Side-chain replacements in a minibinder against a bacterial polyketide cyclase family protein

A surface that mixes exposed hydrocarbon with acidic groups poses a chemical problem: a binder must cover the nonpolar patches without depriving their polar neighbours of hydrogen-bond partners. The site considered here is such a surface, formed by loops and a helical stretch of a protein from a BD1-7 clade bacterium, annotated as polyketide cyclase / dehydrase and lipid transport. All structures and binding effects described here are computed, not measured.

The target sequence, which may be one domain of the protein, is: MLSTTVTRELNHDCNRAWAVLADFGNVGWAAGDNTVEVIGEGIGMIRRIIVDGLDAPIDEVLDFIEPEQHKFGYSIPRGLPFPLDDYRAEAQVKFVADGRTTVVWKGWFTPQDGLAEADAIAMMDGIYNQLIDWLDAHLSGSTSG

The starting minibinder, of 63 residues, is: MEKIEILAIYFKRNENGKIRLVREEYIVDEEDADELVEFLNKKLKEDPDVSFSHVMKEKKIKN

Structure prediction before any mutation:
């Protein structure tokens, strides 16, 4: 079992960033125009992401949500497109100052046979940075009343 | 002569603006693997439609 943490500071309001992450079924900020099916509600709900080029959907399951800590956790029991097993993750936003927030993305996973541990970590670090870049872009493009 | 699998994983924007996750697998002689990894990394880094990429070696395959 490996883990990694990516921490980024963004120039956005903490409550706005949390509002985007907390709406688990509304993942268009990362999935773009890809189809997302939402199954269930609350803890245990699935956001099923259908990605062109993959032969199966990615099922992301909401494992917990802690609104007071701006934190949620999820797992990908089916359709993970990376050579990893037992994948789960947590995302959290933390207040820094007015209009500034820290985003923390943590993952836990087991590399499949043949994948070096350093490669698994580097790949997931890249994925989390890309997710945070997409969040940043979404918050920048959604300014207004 | 041992073979090795190379995996490239990346996000690519298509002409319609839709983002795809792409997985490409290559089978090469082990002696050529480092050169292919370097070539793929350069190619994907230079592609303006690629936003994330990672190229890695996977399991060796015996002849």
């Amino acid at each position: 079992m490996l883990s990694t943490t990516v921490t980024r500071e963004l120039n956005h309001d903490c409550n706005r960033a949390w509002a985007v992450l907390a709406d688990f079924g509304n993942v268009g900020w990362a999935a773009g125009d890809n189809t997302v099916e939402v199954i269930g509600e609350g803890i245990g709900m699935i956001r099923r992401i259908i990605v062109d080029g993959l032969d199966a959907p990615i099922d992301e399951v909401l494992d917990f949500i802690e609104p007071e800590q701006h934190k949620f956790g999820y797992s990908i029991p089916r359709g993970l497109p990376f050579p990893l097993d037992d994948y789960r993750a947590e995302a959290q936003v933390k207040f820094v100052a007015d209009g500034r927030t820290t985003v923390v993305w943590k993952g836990w996973f087991t590399p499949q046979d043949g994948l070096a541990e350093a490669d698994a970590i580097a790949m997931m670090d890249g994925i989390y940075n890309q997710l945070i870049d997409w969040l940043d872009a979404h918050l920048s493009g959604s300014t207004s009343g | 002569m041992e073979k090795i699998e190379i995996l490239a994983i990346y996000f690519k924007r298509n002409e319609n603006g839709k983002i795809r996750l792409v997985r490409e697998e290559y089978i090469v002689d082990e002696e050529d693997a480092d050169e292919l990894v370097e070539f793929l990394n350069k190619k994907l880094k230079e592609d303006p439609d690629v936003s994330f990429s990672h190229v890695m070696k996977e399991k060796k395959i015996k002849n």

The binder presents three strands and a loop to the target. Each candidate carries one or more replacements in the binder and is compared with the working design, the best obtained up to that point.

1. Mutant E2K is predicted to preserve target binding. Binder position 2 lies in a loop at the start of the chain, and neither glutamate nor lysine makes lasting contact with the target. The charge reversal presumably has little to act on, and the starting sequence remains the working design.

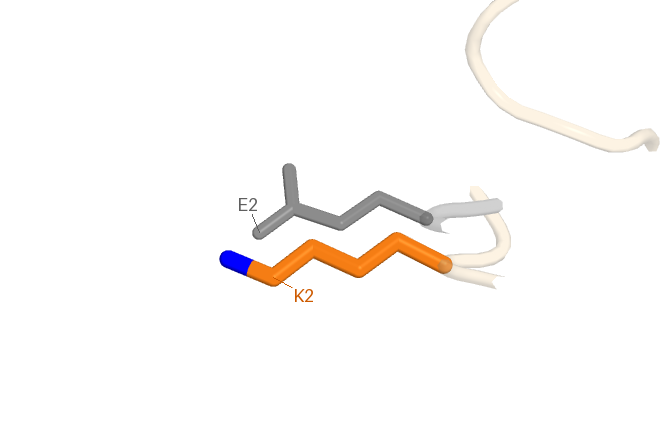
E2K is shown with no target residue near enough to draw; close-ups colour the old side chain gray, the new one orange and target residues blue. Here and below, any dashes link polar atoms that lie close in one sampled model; the text counts only contacts that most of the models share.

2. Scoring E58F suggests much better binding to the target. The glutamate, on the binder's third strand, only grazes target P83 and G114, whereas phenylalanine lies against target P83, Q112, G114 and L115. Binder F52 also gains contact with target M123. An aromatic ring probably suits this largely nonpolar patch because it covers the surface without the cost of desolvating a carboxylate. E58F enters the working design.

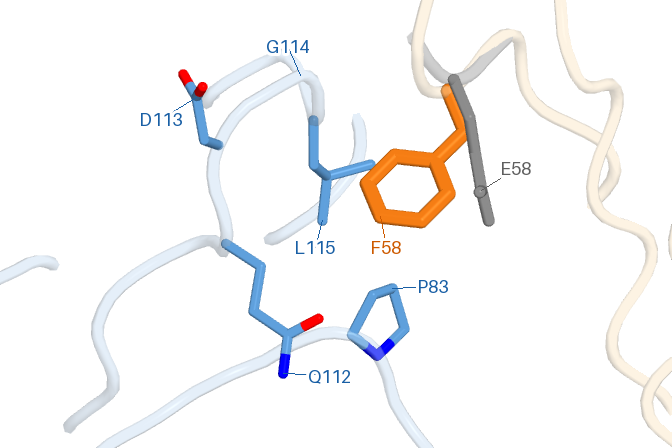
E58F is shown with target P83, Q112, D113, G114 and L115.

3. The computed annotation for I19T/H54L/M56I is strongly affinity-reducing. In the binder's loop, T19 still meets target W134 but loses the backbone hydrogen bond to target N34. On the third strand, L54 cannot reproduce the histidine's hydrogen bonds to target D119 and also leaves target A122, while I56 keeps target L115 but no longer reaches D119 or M123. Any of these losses could contribute, and the candidate is set aside.

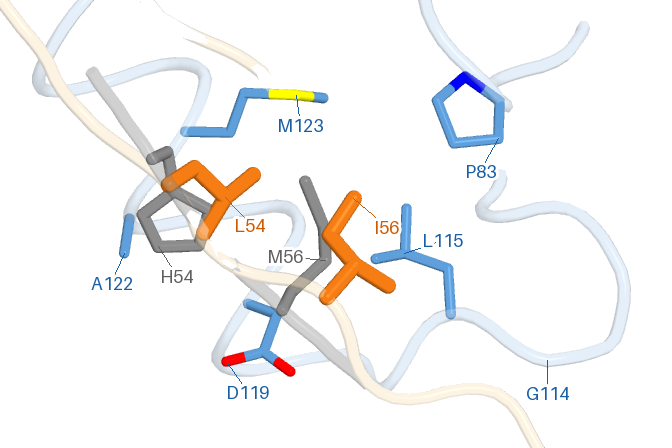
H54L and M56I are shown with target P83, G114, L115, D119, A122 and M123.

4. Mutant N16P/V28A/P48K is expected to enhance target binding. The binder's loop residue N16 only brushes target D33, and proline has no persistent contact there. Positions 28, on the second strand, and 48, in another loop, lack such contact before and after. The contacts do not explain the gain, although altered backbone preferences might. All three replacements are carried forward, with none singled out.

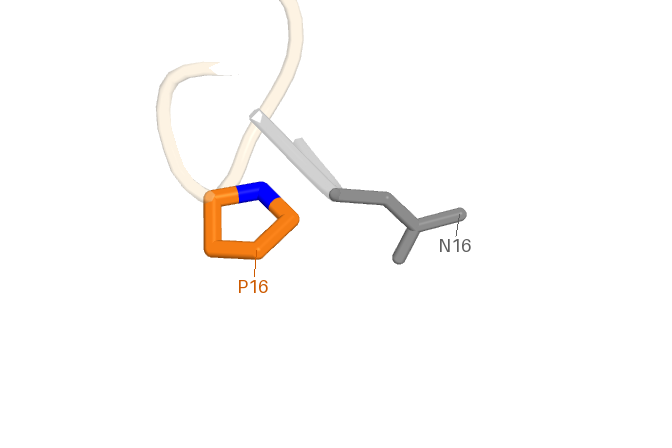
N16P is shown with no target residue close enough to draw.

5. Scoring S51I/F52L/K57N suggests much poorer binding to the target. In the working design, binder S51 hydrogen-bonds to target Q130, binder F52 rests on target M123, G126 and I127, and binder K57 skims target G114, L115 and D119. With these third-strand residues replaced, the model cannot place the binder reliably, so the new contacts are unknown. Losing a hydroxyl and an aromatic ring together is a plausible cause. The working design stands.

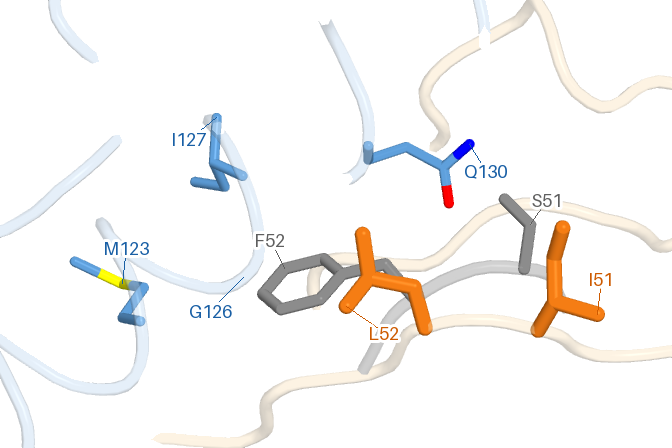
F52L and S51I are shown with target M123, G126, I127 and Q130.

6. V37I is annotated as affinity-neutral in the prediction. The position belongs to the binder's helix, where neither valine nor the slightly larger isoleucine engages the target consistently. Valine is retained.

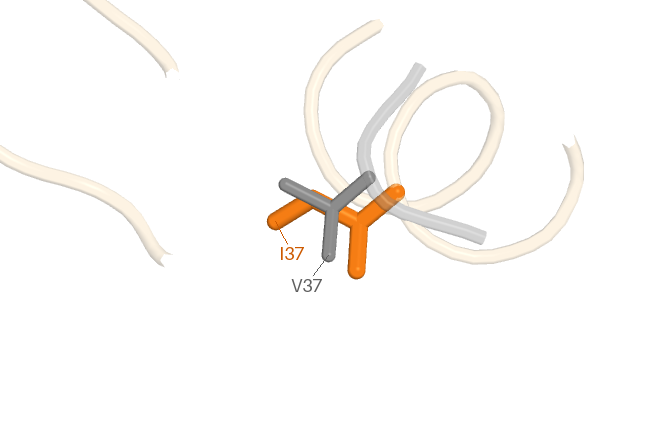
V37I is shown with no target residue within drawing range.

7. Mutant R13E shows enhanced target binding in the model. The arginine, in a binder loop, has no stable contact, and glutamate only just reaches target W134. The larger changes occur further along the chain: binder G17 and L21 form backbone-to-backbone hydrogen bonds with target D33 and D52, respectively, and binder K18 forms a salt bridge with target D33. The benefit therefore seems indirect, perhaps arising from a better-seated loop. R13E joins the working design.

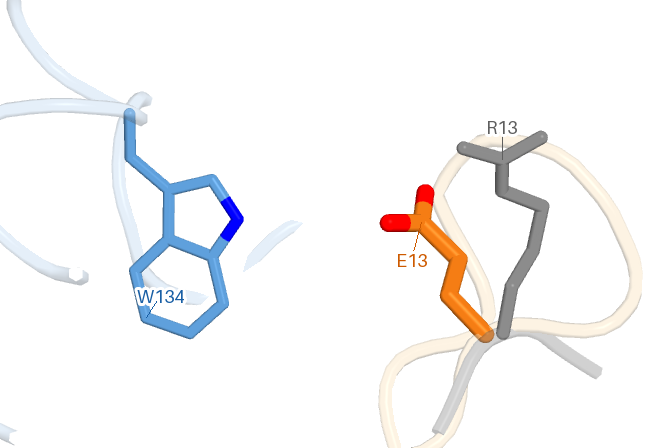
R13E is shown with target W134.

8. Scoring G17Q suggests far poorer binding to the target. The binder's loop glycine bonds through its backbone to target D33, whereas glutamine merely grazes target G32. Binder K18 loses its salt bridge, binder R20 its contact with target D52, and binder L21 its backbone bond to that residue. A new backbone bond between binder K59 and target G114 does not compensate. Glycine can adopt conformations unfavourable to other residues, which this loop may require, and it is kept.

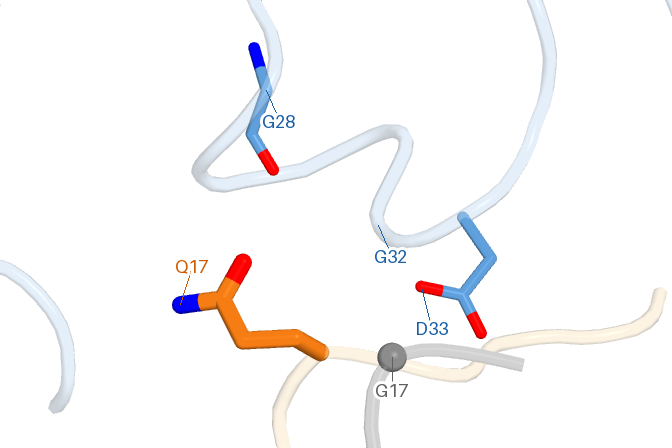
G17Q is shown with target G28, G32 and D33.

9. The predicted annotation for L21M is affinity-neutral. On the binder's second strand, methionine preserves the backbone bond to target D52 and the contacts with target L54 and P81. It also reaches target F82, while binder F52 loses contact with target M123. Either nonpolar side chain appears adequate, and leucine stays.

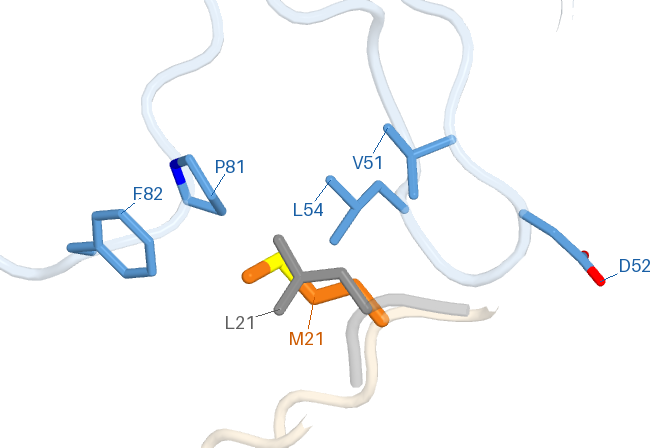
L21M is shown with target V51, D52, L54, P81 and F82.

10. Mutant F11A/E13D/R23Q is predicted to diminish target binding greatly. On the binder's first strand, A11 retains target Q130 and W134 but not I127. Binder D13 falls short of target W134, while binder Q23 keeps the hydrogen bond to the backbone of target P81. Binder I9 gains target M123, but the backbone bonds of binder I19 and L21 disappear, along with the contact of binder R20 with target D52. The disruption cannot be assigned to one replacement, and none is adopted.

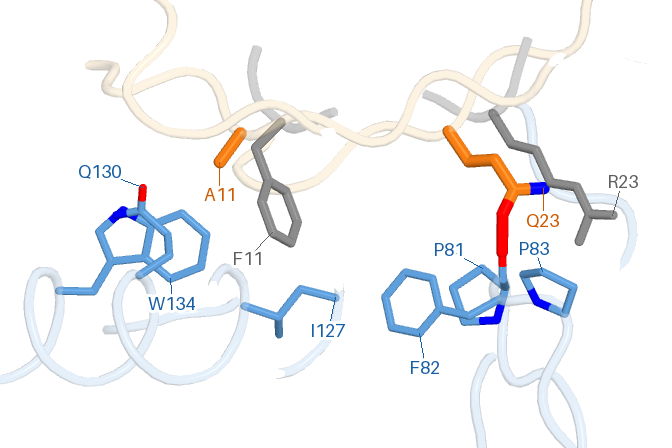
F11A and R23Q are shown with target P81, F82, P83, I127, Q130 and W134.

11. Scoring R23K suggests essentially unchanged binding to the target. Like arginine, lysine on the binder's second strand donates a hydrogen bond to the backbone of target P81, and it also lies against that proline. Binder M56 gains target P83 as binder F52 loses target M123. Either basic side chain seems able to serve the carbonyl, and the working design keeps arginine.

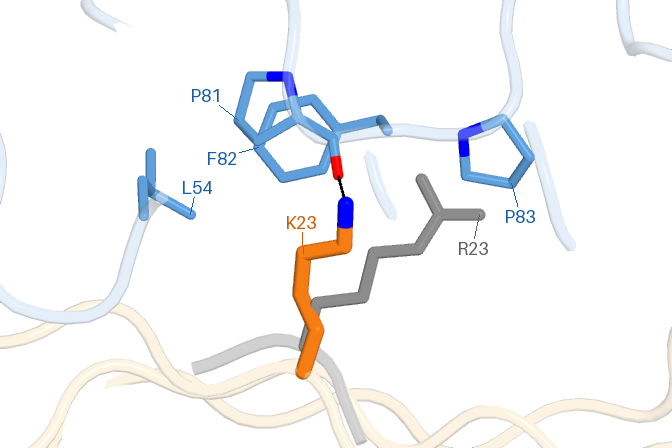
R23K is shown with target L54, P81, F82 and P83.

12. F11W is annotated as sharply affinity-reducing in the model. The binder's phenylalanine spans target I127, Q130 and W134, but tryptophan contacts only W134, and the salt bridge from binder K18 to target D33 is lost. The larger ring may fit poorly beside the target helix and disturb the neighbouring binder loop. It is not carried forward.

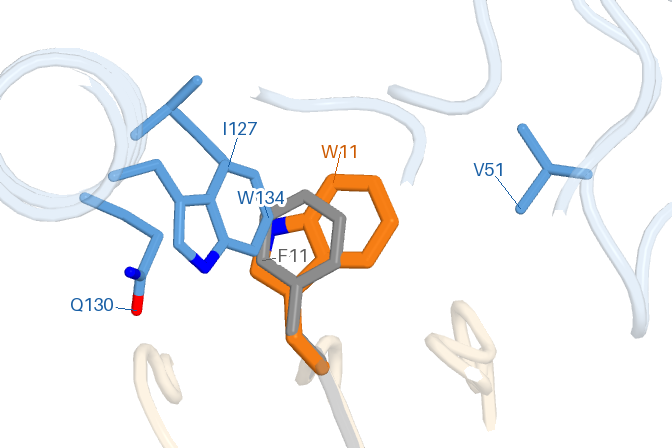
F11W is shown with target V51, I127, Q130 and W134.

13. Mutant F11L is expected to preserve target binding. Leucine likewise keeps only target W134 of the phenylalanine's partners, and binder F52 loses target Q130, but the salt bridge survives. Lost contact with target I127 and Q130 is thus insufficient to explain the tryptophan result, making excess bulk the likelier cause. The working design retains F11.

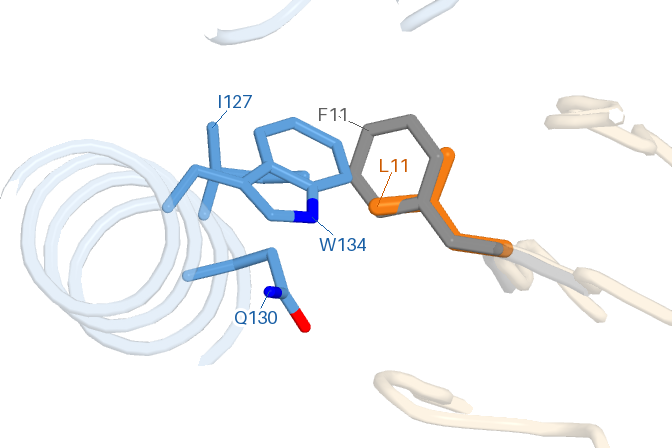
F11L is shown with target I127, Q130 and W134.

14. Scoring R20K suggests about the same binding to the target. Arginine on the binder's second strand lies against target D52, and lysine does so too while extending to target G53. Both place a long, positively charged side chain beside an acidic loop, which may explain their equivalence. Arginine remains.

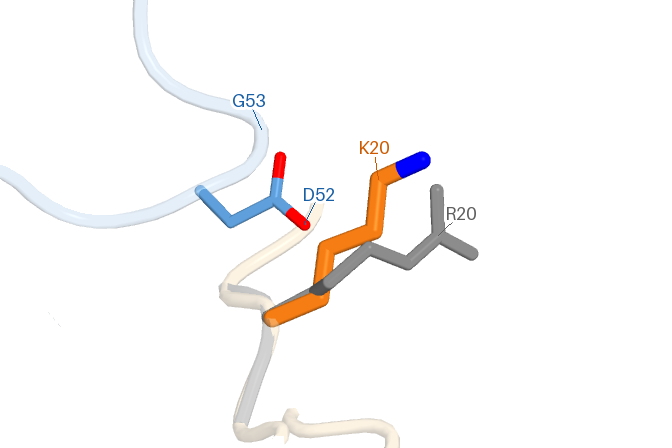
R20K is shown with target D52 and G53.

15. The computed annotation for M56Y is strongly affinity-reducing. Tyrosine on the binder's third strand keeps the methionine's contacts with target L115, D119 and M123 and adds target P83. However, binder L7 loses target P83, and binder F58 loses target Q112. The rigid ring probably crowds neighbours that a flexible methionine accommodates, so its extra contact comes at their expense. M56 is retained.

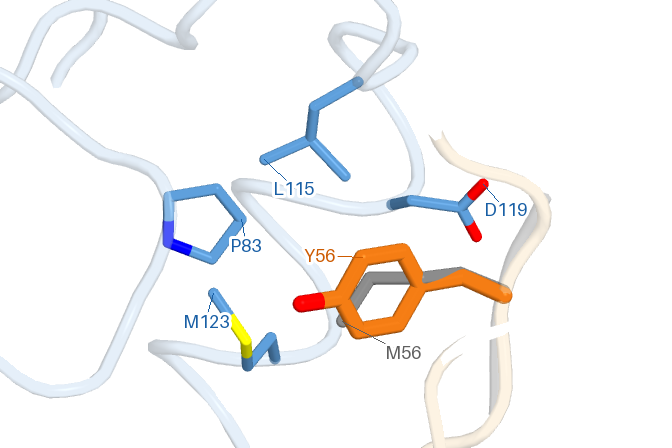
M56Y is shown with target P83, L115, D119 and M123.

16. Mutant I19V shows diminished target binding in the model. Valine still meets target W134, but its backbone no longer bonds to target N34. Binder G17 and L21 also lose their backbone bonds, and L21 leaves target L54, although binder K18 gains nonbonded contact with target D33. Threonine, which is similarly short, also lacked the N34 bond, so the length of isoleucine may help position the loop. Isoleucine is kept.

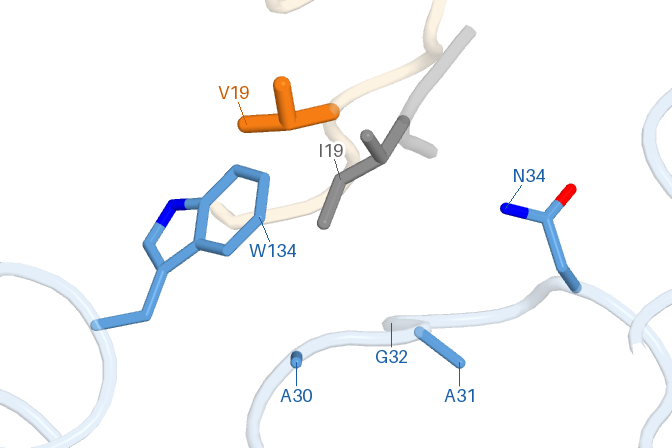
I19V is shown with target A30, A31, G32, N34 and W134.

17. Scoring H54Y suggests poorer binding to the target. The binder's histidine hydrogen-bonds to both the side chain and the backbone of target D119. Tyrosine keeps the side-chain bond and rests against target D119, A122 and M123, but the backbone bond is lost, as is the distant salt bridge of binder K18. The compact imidazole seems better matched to this geometry than a longer phenol, and the working design is unchanged.

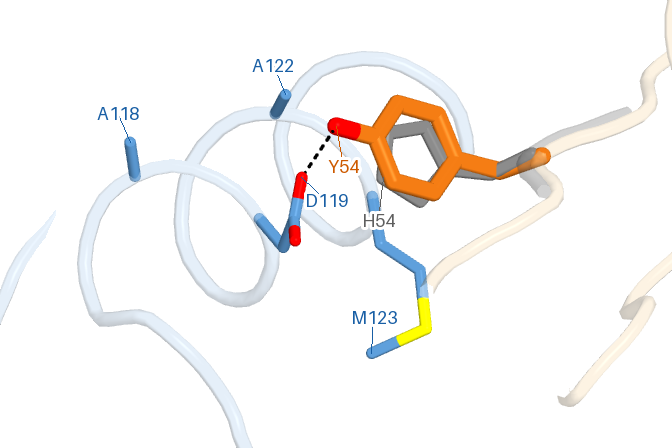
H54Y is shown with target A118, D119, A122 and M123.

18. I19E/L21M/F58D is predicted to be strongly affinity-reducing. Binder E19 hydrogen-bonds to target W134 but loses the bond to N34, binder M21 exchanges target D52 and L54 for F82, and binder D58 keeps only target P83. The backbone bond of binder G17, the salt bridge of K18 and the contact of R20 also vanish, despite added contacts from binder K18 and R23. Since L21M alone is tolerated, the carboxylates placed at nonpolar patches are the likelier causes. The candidate is not adopted.

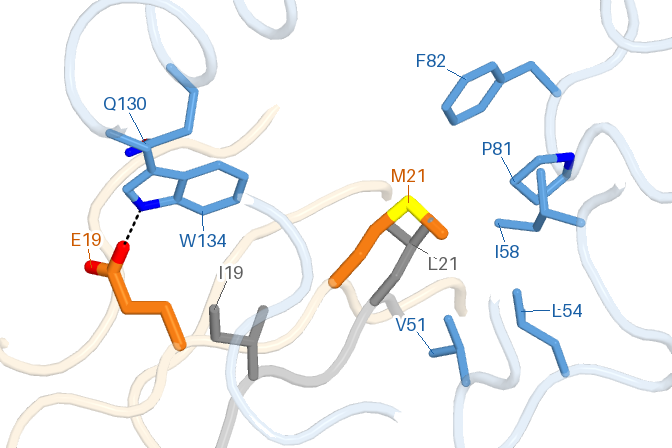
L21M and I19E are shown with target V51, L54, I58, P81, F82, Q130 and W134.

19. Mutant F11L/S51R/K57F is expected to diminish target binding severely. Binder L11 loses target I127, binder R51 trades the serine's bond to target Q130 for a salt bridge with target D133, and binder F57 only skims target G114 and L115. The binder shifts, bringing its P16 against target W29, A30 and W134 while breaking the polar links of its G17, K18 and I19. F11L alone is neutral, which implicates the other replacements or the combination. The working design stands.

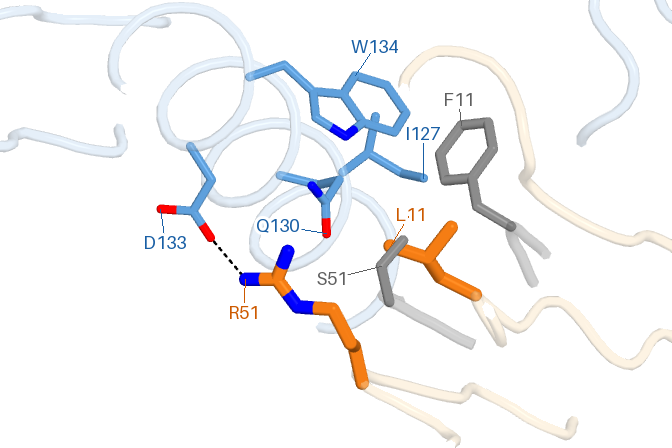
F11L and S51R are shown with target I127, Q130, D133 and W134.

The best design overall is that of candidate 7, carrying R13E/N16P/V28A/P48K/E58F. It is predicted to bind far better than the starting design, and its interface is modelled with confidence.

Its sequence is: MEKIEILAIYFKENEPGKIRLVREEYIADEEDADELVEFLNKKLKEDKDVSFSHVMKFKKIKN

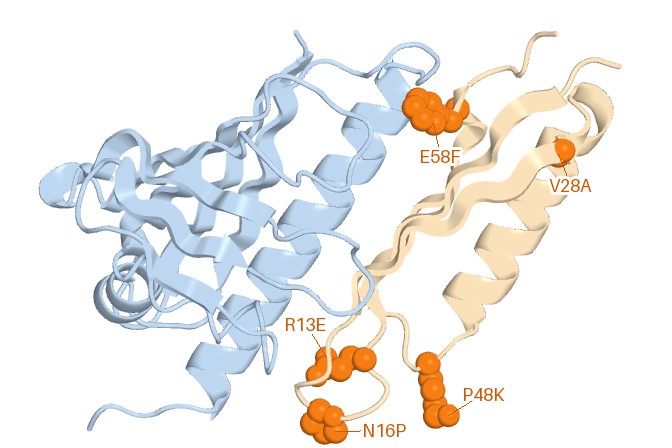
The final complex is shown with the target in pale blue, the binder in pale orange and side chains that differ from the start as orange spheres.

The predictions favor a binder that covers this target's nonpolar patches with side chains of closely matched size. Along the third strand, the clearest preference is for phenylalanine over glutamate at position 58, against target P83 and L115. Flexible methionine at 56 and hydrogen-bonding histidine at 54 suit the surface around target D119. Binder S51 and F52 meet the target helix near Q130, although neither is tested alone. On the first strand, position 11 accepts phenylalanine or leucine beside target W134, while binder L7 and I9, also untested, cover target P83 and F82.

Toward the target's acidic loops, the predictions favor preserving backbone hydrogen bonds to D33, N34 and D52. These accompany glycine at binder position 17, isoleucine at 19 and leucine or methionine at 21, with glutamate at 13 apparently helping indirectly and K18 supplying a salt bridge. Binder positions 20 and 23 accept arginine or lysine. The modelled results argue against larger rings at 11, 54 and 56, a side chain such as glutamine at 17, shortening the residue at 19 and, less directly, placing acids at 19 or 58 together. A new contact is unlikely to help if making it displaces those already present.